How can a helical binder grip a surface where exposed backbone, threonines and acidic side chains are mixed with scattered hydrophobic groups? It has to cover the greasy spots while offering partners to the polar atoms it takes away from water. That is the problem posed by this site on a LytTR family transcriptional regulator DNA-binding domain-containing protein from Prolixibacteraceae.

The target sequence: MNANRMQMHESKLILSTPNYFHIVELDDIIICETTTDMKTTVCLKGGQKLCVDIPLKVIRNKIERADFFQPQDNCLVNGQYVSKVQCIQELEILLVNGQRVLVSPERKEEVRHFLKKVTRIQI

The starting minibinder, 91 residues long: SNAYLQYYLGMSPTSLYYFLYNKYRNAERAGAPAATVAVLRSATEVAKAMKKKDKGEARRHLERLEREARGSPEFRRFARVLRVVVEKHFQ

Computed backbone of the complex, before any changes:
Amino acid sequence: MNANRMQMHESKLILSTPNYFHIVELDDIIICETTTDMKTTVCLKGGQKLCVDIPLKVIRNKIERADFFQPQDNCLVNGQYVSKVQCIQELEILLVNGQRVLVSPERKEEVRHFLKKVTRIQI
Amino acid sequence: SNAYLQYYLGMSPTSLYYFLYNKYRNAERAGAPAATVAVLRSATEVAKAMKKKDKGEARRHLERLEREARGSPEFRRFARVLRVVVEKHFQ
């Protein structure tokens, strides 16, 4: 068990499941989403998905990175993997893994500021 | 569990719509099984009807959702929860 949690461990997230401890690099996370049955799917680079019985809020609180943001209450995106932003009728974010996330109305302004400042995406 | 139901009861119809719409469209884009896409589409239409305050439409789509969910314990649970959500919304 790694007891030291300073700088090196801030790059990793440990996700405990009944059968496994998953050690995940924060830079490998594309998106975390709440499922329809209240679990969290963690989508990684390379196409791997982990489904864990850990609430998204708990995962969000463990990630101390300025480049992670929530386009919806039940969705956490690593800004490094935003590939396109559409602003036709709704604000919609395309990720490098092909997923799209529609930004909830109450979060539109916050997300626009975030995208301009952190991801260097002009919208 | 009670937490599962409370999670959905805590969503406004708009929040529920955005949540379900994203899941529906991403499942469709990913080529998910037709049964999965159908369940998500019907659930999205329930939330849309709730946004519009259209009880009849919400009931019609909820009944479709329940039929489509028969093949999966997870979808049956989801449908039961959405029925409670719809019933409470229109009281």

All structures and binding effects here are computed predictions, with no experiment behind them. The binder meets the target's strands and loops mainly through helices 1 and 2. Each variant is built on, and compared with, the best design so far, the baseline. Residues belong to the binder unless identified as the target's.

## Positions 40 and 74

What does L40Q/E74L do, making helix 3 more polar and helix 5 less so? Computed binding goes down sharply. L40 grazes target T36, whereas glutamine finds no lasting partner. L74 gains only a glancing touch on target D37, and F78 loses its contact with target T36. Glutamine may disturb the binder's own packing, but either replacement could be responsible.

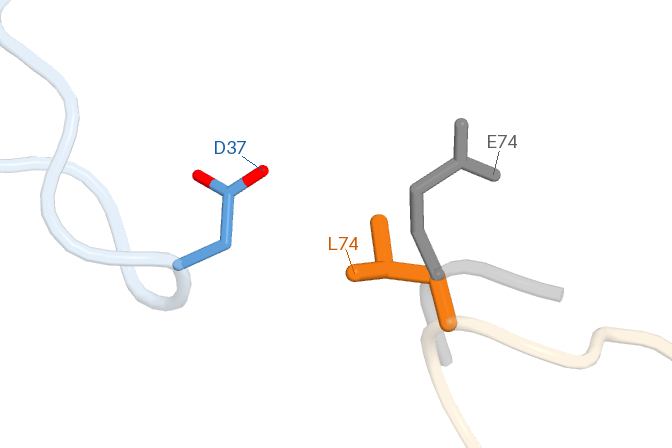
E74L beside target D37, with the old side chain in gray, the new one in orange and the target's residues in blue. Throughout, dashed lines are the polar contacts of just the one model drawn; a bond that most other predictions lack is treated as absent in the text.

## Three valines

Suppose helices 2 and 5 receive T14V/L20V/F78V: which way does the prediction move? The modelled interaction gets weaker. V14 and V78 keep their predecessors' contacts with target P105 and T36, respectively, while V20 no longer brushes that threonine. E74 gains a hydrogen bond to target T36, but the losses along helix 2 may matter more, including the salt bridge from K23 to target E33.

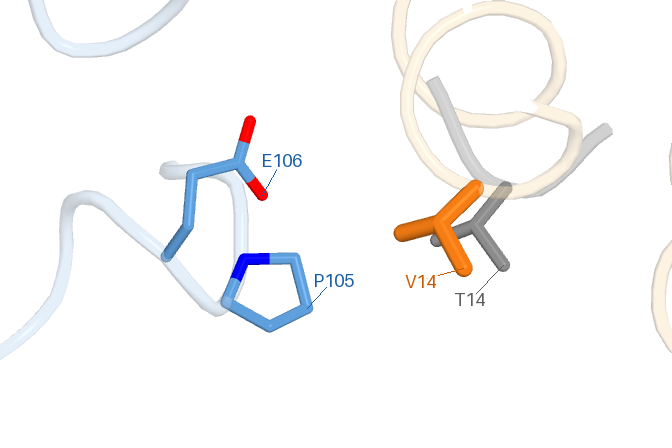
T14V near target P105 and E106.

## Hydroxyls and a charge

What if Y7F/L20K/Y21F removes two hydroxyls and adds a positive charge? The predicted effect is strongly negative. In the baseline, Y7 lies against target T34 and M38, and Y21 against target L102. The variant has no reliable placement on the target, so contacts cannot tell us which replacement hurts.

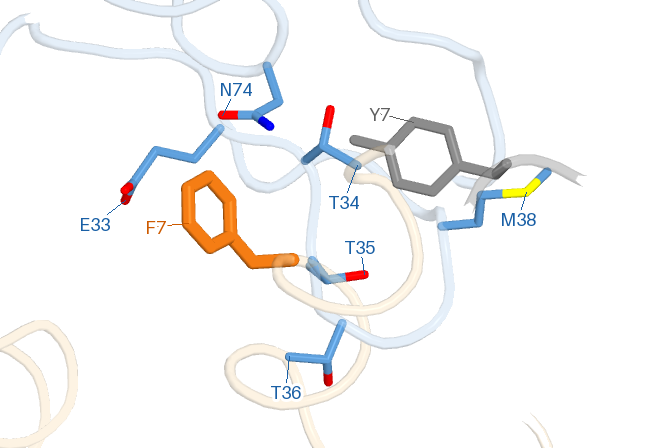
Y7F overlaid on the baseline's pose, near target T34, M38 and N74.

## Redistributing bulk

Can hydrophobic bulk be rearranged with F19L/Y21W/F78L? Computed binding falls a long way. The variant gives up the F19 ring, which rests on target T34, T36 and N74, and the F78 ring, while enlarging the ring beside target L102. Its binding position is too uncertain to reveal what the new side chains do.

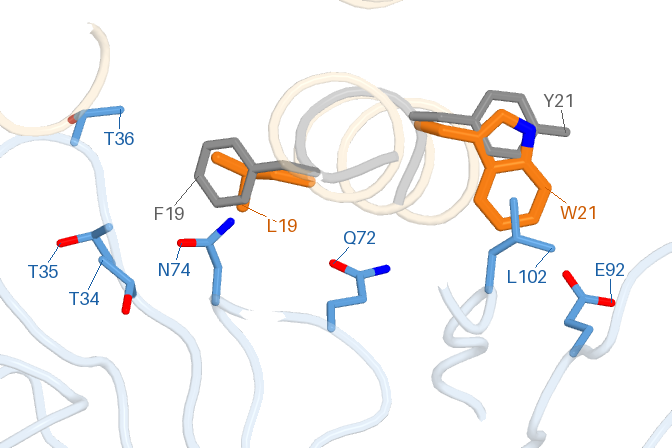
F19L and Y21W with target T34, T36, N74 and L102.

## A greasier surface

How does the more hydrophobic A3L/Y7F/K23I fare? The modelled interaction becomes much weaker, with no trustworthy bound arrangement. The baseline's K23 pairs with target E33 and donates a hydrogen bond to the backbone of target T34. Isoleucine's side chain can do neither, which is a plausible cause, although the helix 1 replacements may contribute.

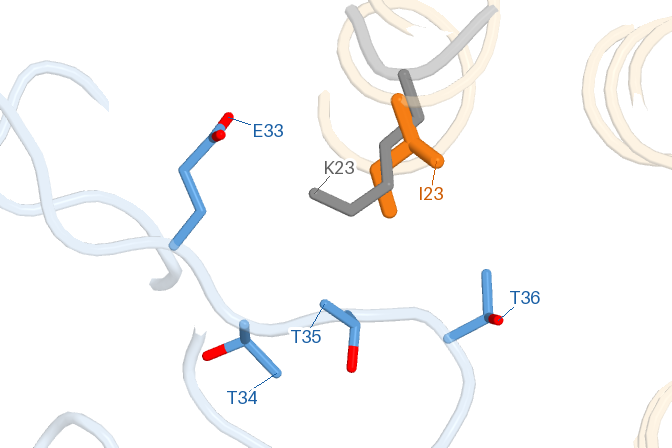
K23I beside target E33, T34, T35 and T36.

## Serine at 19

What follows from F19S alone, on helix 2? Computed binding goes down. S19 hydrogen-bonds to target N74 and, through its backbone, to target Q72, but the ring's packing is gone, as is the salt bridge from K23 to target E33. New hydrogen bonds must compete with water, and here they apparently do not repay the losses.

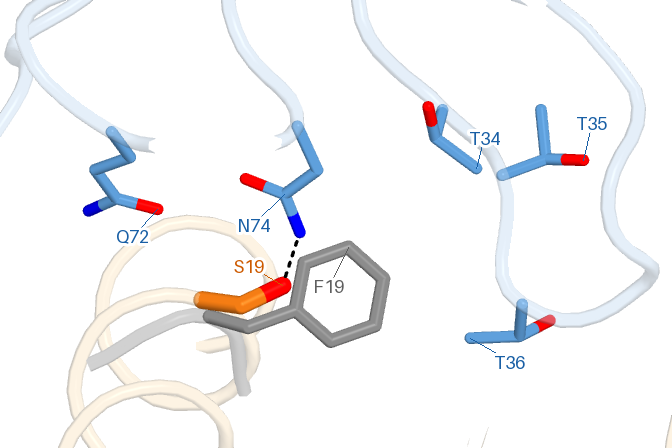
F19S among target T34, T36, Q72 and N74.

## Rings at 4 and 18

Is it enough to keep both rings aromatic in Y4H/Y18F? The predicted effect is heavily negative. Y4 originally bonds to the backbone of target T36, while Y18 lies along target L102 to P105 and bonds to target E90. Phenylalanine lacks the hydroxyl for that bond, but without a dependable model of the complex the cause stays open.

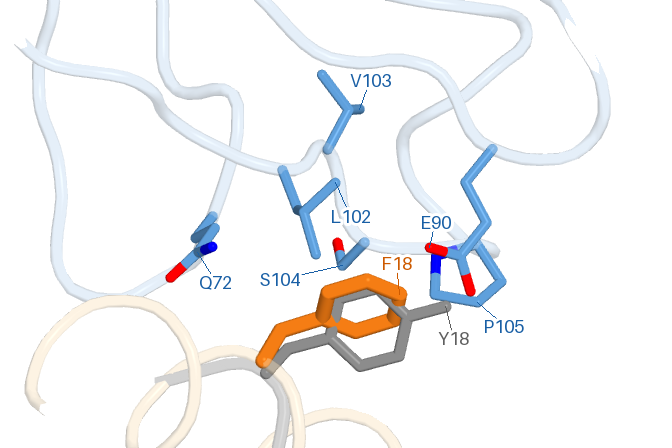
Y18F with target Q72, E90 and L102 to P105.

## Positions 18 and 20

And Y18H/L20K, both on helix 2? Computed binding drops steeply, and the variant cannot be placed with confidence. Histidine offers less surface than Y18 to the stretch around target P105, and lysine may be uncomfortable where L20 barely reaches the target. Both explanations are conjecture. The starting design remains the baseline.

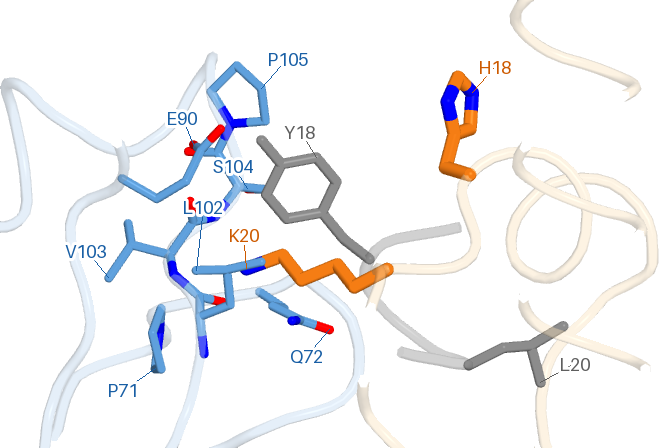
Y18H and L20K overlaid on the baseline's pose, near target Q72, E90 and L102 to P105.

## Histidine at 7

What does Y7H do on helix 1? The modelled interaction gets stronger. Histidine gives up tyrosine's contact with target T34, keeps target M38 and adds a hydrogen bond to target N74. Y8 and F19 also settle against that methionine. A ring that can both pack and hydrogen-bond seems to suit this mixed patch, and the variant becomes the baseline.

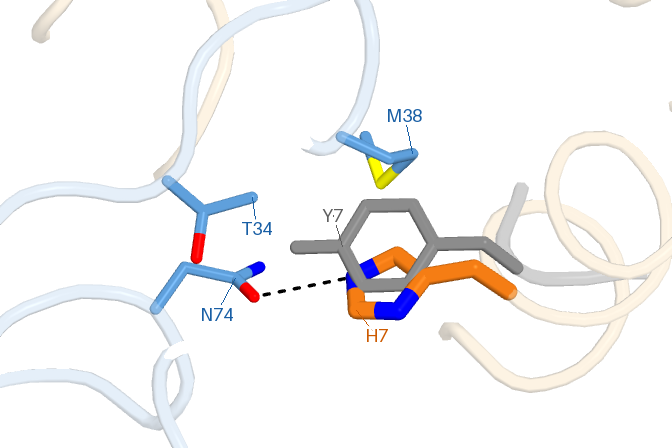
Y7H beside target T34, M38 and N74.

## Positions 7 and 21

What happens when H7Y/Y21A restores one tyrosine and trims another? Computed binding goes up, and both replacements carry forward. Y7 regains target T34 and loses the bond to target N74. A21 hardly reaches target L102, but R25 now lies against that leucine and forms a salt bridge with target E90.

This design differs from the start only by Y21A, so that replacement accounts for the gain over the start. Perhaps removing the ring gives arginine room to approach.

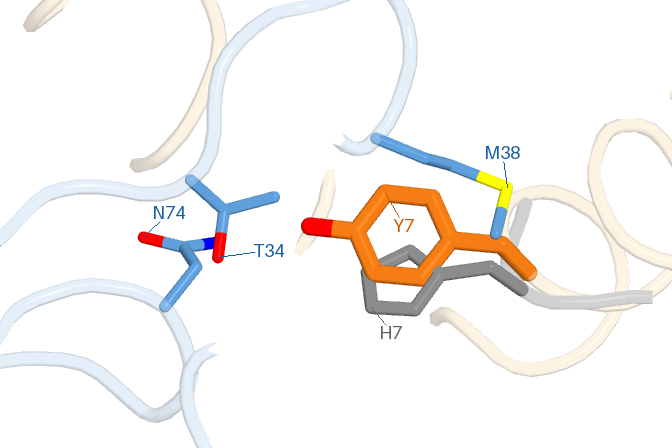
H7Y beside target T34, M38 and N74.

## Positions 4, 19 and 25

Where does Y4Q/F19I/R25L take us? To a much weaker modelled interaction. Q4 preserves the bond to the backbone of target T36, but I19 retains only target N74 from the ring's partners. L25 touches target R100 and L102 yet cannot replace arginine's salt bridges to target E90 and E92. K23 and R29 lose salt bridges too, so lost charge pairing probably contributes.

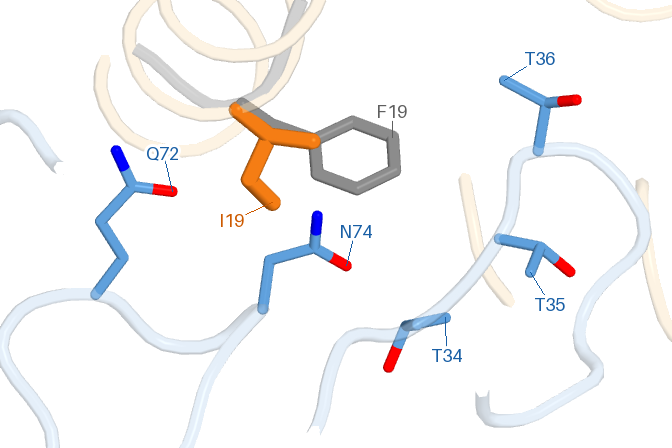
F19I among target T34, T36, Q72 and N74.

## Leucine at 4

How does helix 1 respond to Y4L? The predicted effect is positive, and L4 joins the baseline. Leucine loses the hydrogen bond to the backbone of target T36 but still nestles against target D37 and M38, while F78 regains contact with target T36. Fit appears to matter more here than that hydrogen bond.

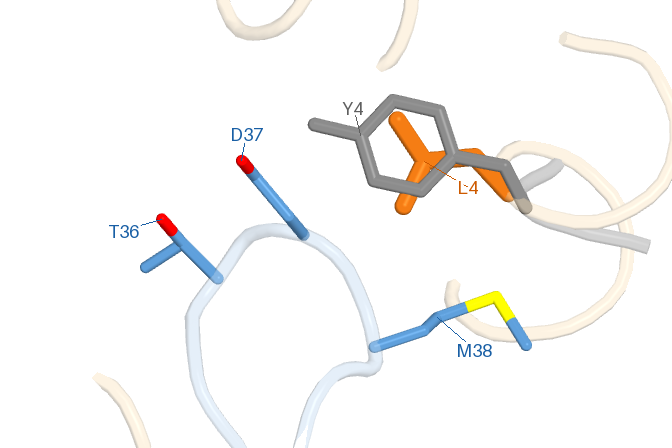
Y4L next to target T36, D37 and M38.

## Along helix 2

What would you expect from Y18W/F19I/R25Y? Computed binding goes far down. These replacements alter the broad contact made by Y18, remove the F19 ring from target T34 and N74, and erase the charge facing target E90 and E92. No convincing bound structure emerges, so we cannot divide the blame.

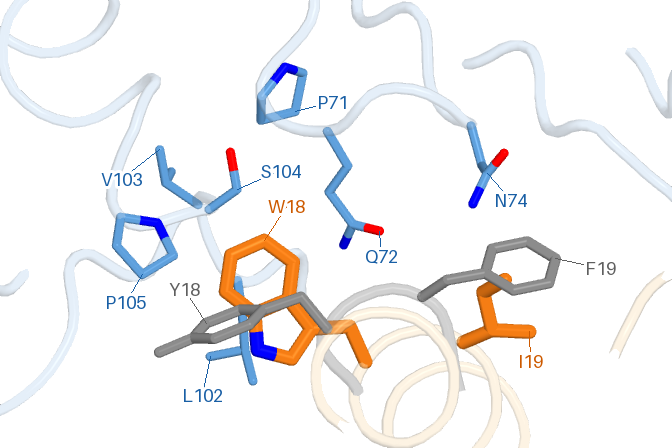
Y18W and F19I with target Q72, N74 and L102 to P105.

## Helices 2 and 5 together

Does N22T/E74R/F78L help or hurt? The modelled interaction strengthens, and all three enter the baseline. T22 keeps asparagine's bond to the backbone of target L102, adds one to target Q72 and rests against target V101, as suits a side chain with both a hydroxyl and a methyl. R74 reaches target D37, where a positive charge is plausibly more welcome than glutamate, while L78 lets go of target T36. No variant isolates the source of the gain.

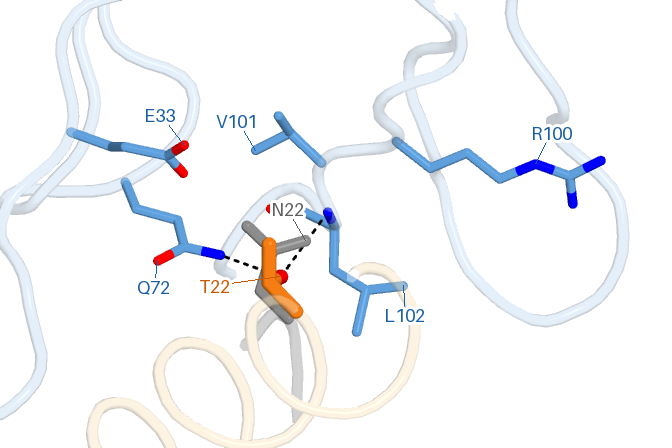
N22T near target Q72, V101 and L102.

## Valine at 7

Can a small branched side chain serve, as in Y7V? The predicted effect is negative, and large. In this baseline Y7 touches target T34 and M38 and hydrogen-bonds to target N74; valine keeps only the threonine. Y8 also loses its bond to the backbone of target T36, suggesting that position 7 helps seat its neighbours.

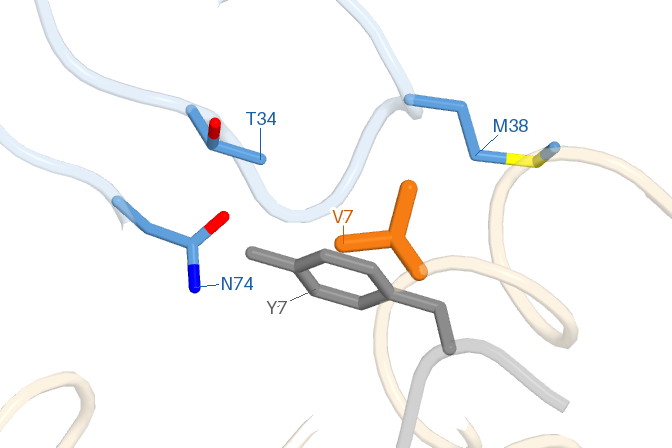
Y7V with target T34, M38 and N74.

## Leucine at 7

Would the longer side chain of Y7L behave differently? Computed binding again falls far below the baseline. Leucine likewise holds only target T34, L4 comes away from target D37 and M38, and Y8 loses the same bond. Extra hydrocarbon apparently cannot stand in for a ring with a polar group.

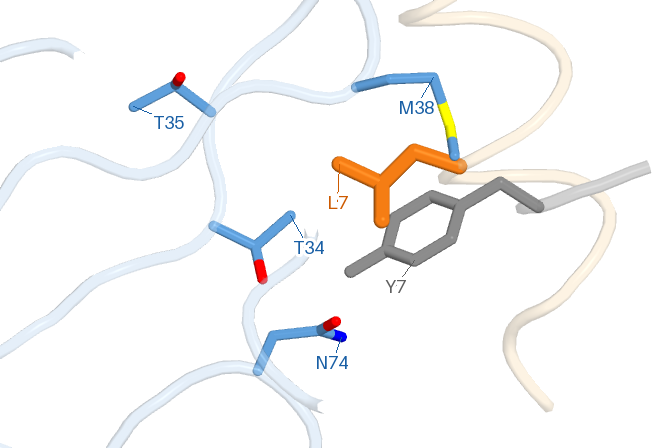
Y7L with target T34, T35, M38 and N74.

## Positions 4, 7 and 19

What of L4F/Y7Q/F19Y, which adds a ring at 4, removes one at 7 and puts a hydroxyl at 19? The modelled interaction gets far weaker. Y19 bonds to the backbone of target T34, but F4 and Q7 only skim the surface, leaving target M38, and K23 loses its salt bridge to target E33. A loosened helix 1 is a likely part of the explanation.

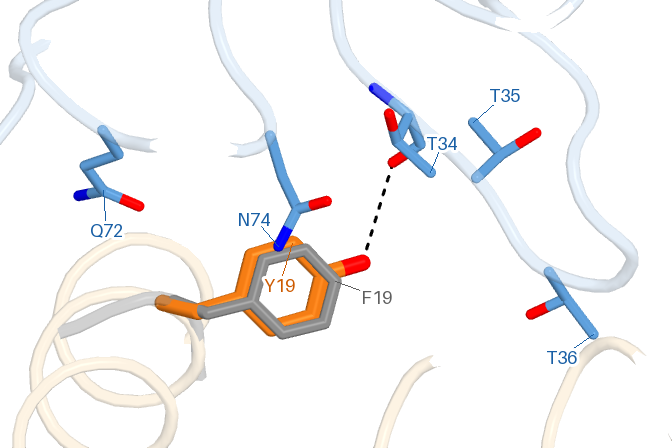
F19Y among target T34, T36, Q72 and N74.

## What the predictions favor

The best design is the start with Y4L/Y21A/N22T/E74R/F78L. Its computed binding is far stronger than the start's, and its interface is modelled with confidence.

Its sequence: SNALLQYYLGMSPTSLYYFLATKYRNAERAGAPAATVAVLRSATEVAKAMKKKDKGEARRHLERLEREARGSPRFRRLARVLRVVVEKHFQ

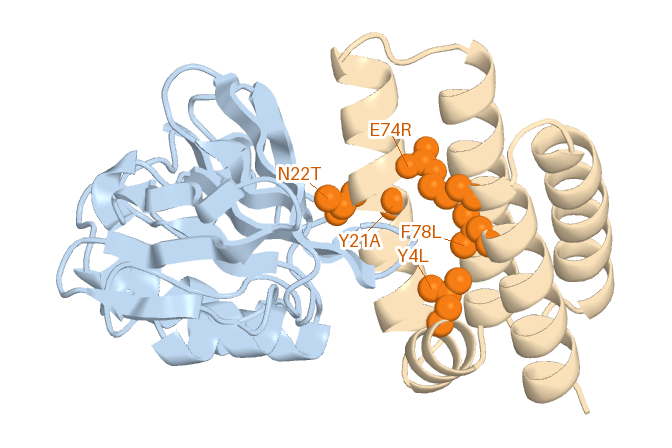
The final complex, with the target in pale blue, the binder in pale orange and side chains that differ from the start as orange spheres.

So what does this target want? On helix 1, the predictions favor leucine at 4 against target D37 and M38, and a hydrogen-bonding ring, tyrosine or histidine, at 7 by target M38 and N74. Y8 supplies a bond to the backbone of target T36.

On helix 2, they favor keeping Y18 along target L102 to P105 and F19 over target T34, T36 and N74, with a small residue at 21. Polar T22 and N26 meet the backbone of target L102 and R100, while positive K23 and R25 answer target E33, E90 and E92. R74 on helix 5 adds a contact with target D37, though support for several of these choices comes only from combined replacements or modelled contacts.

The clearest things to avoid are valine or leucine at 7 and serine at 19, each of which lowers computed binding by itself. Replacing Y18 or removing the charge at 23 or 25 also looks risky: those changes appear only alongside others, but every such variant is predicted to bind much more weakly.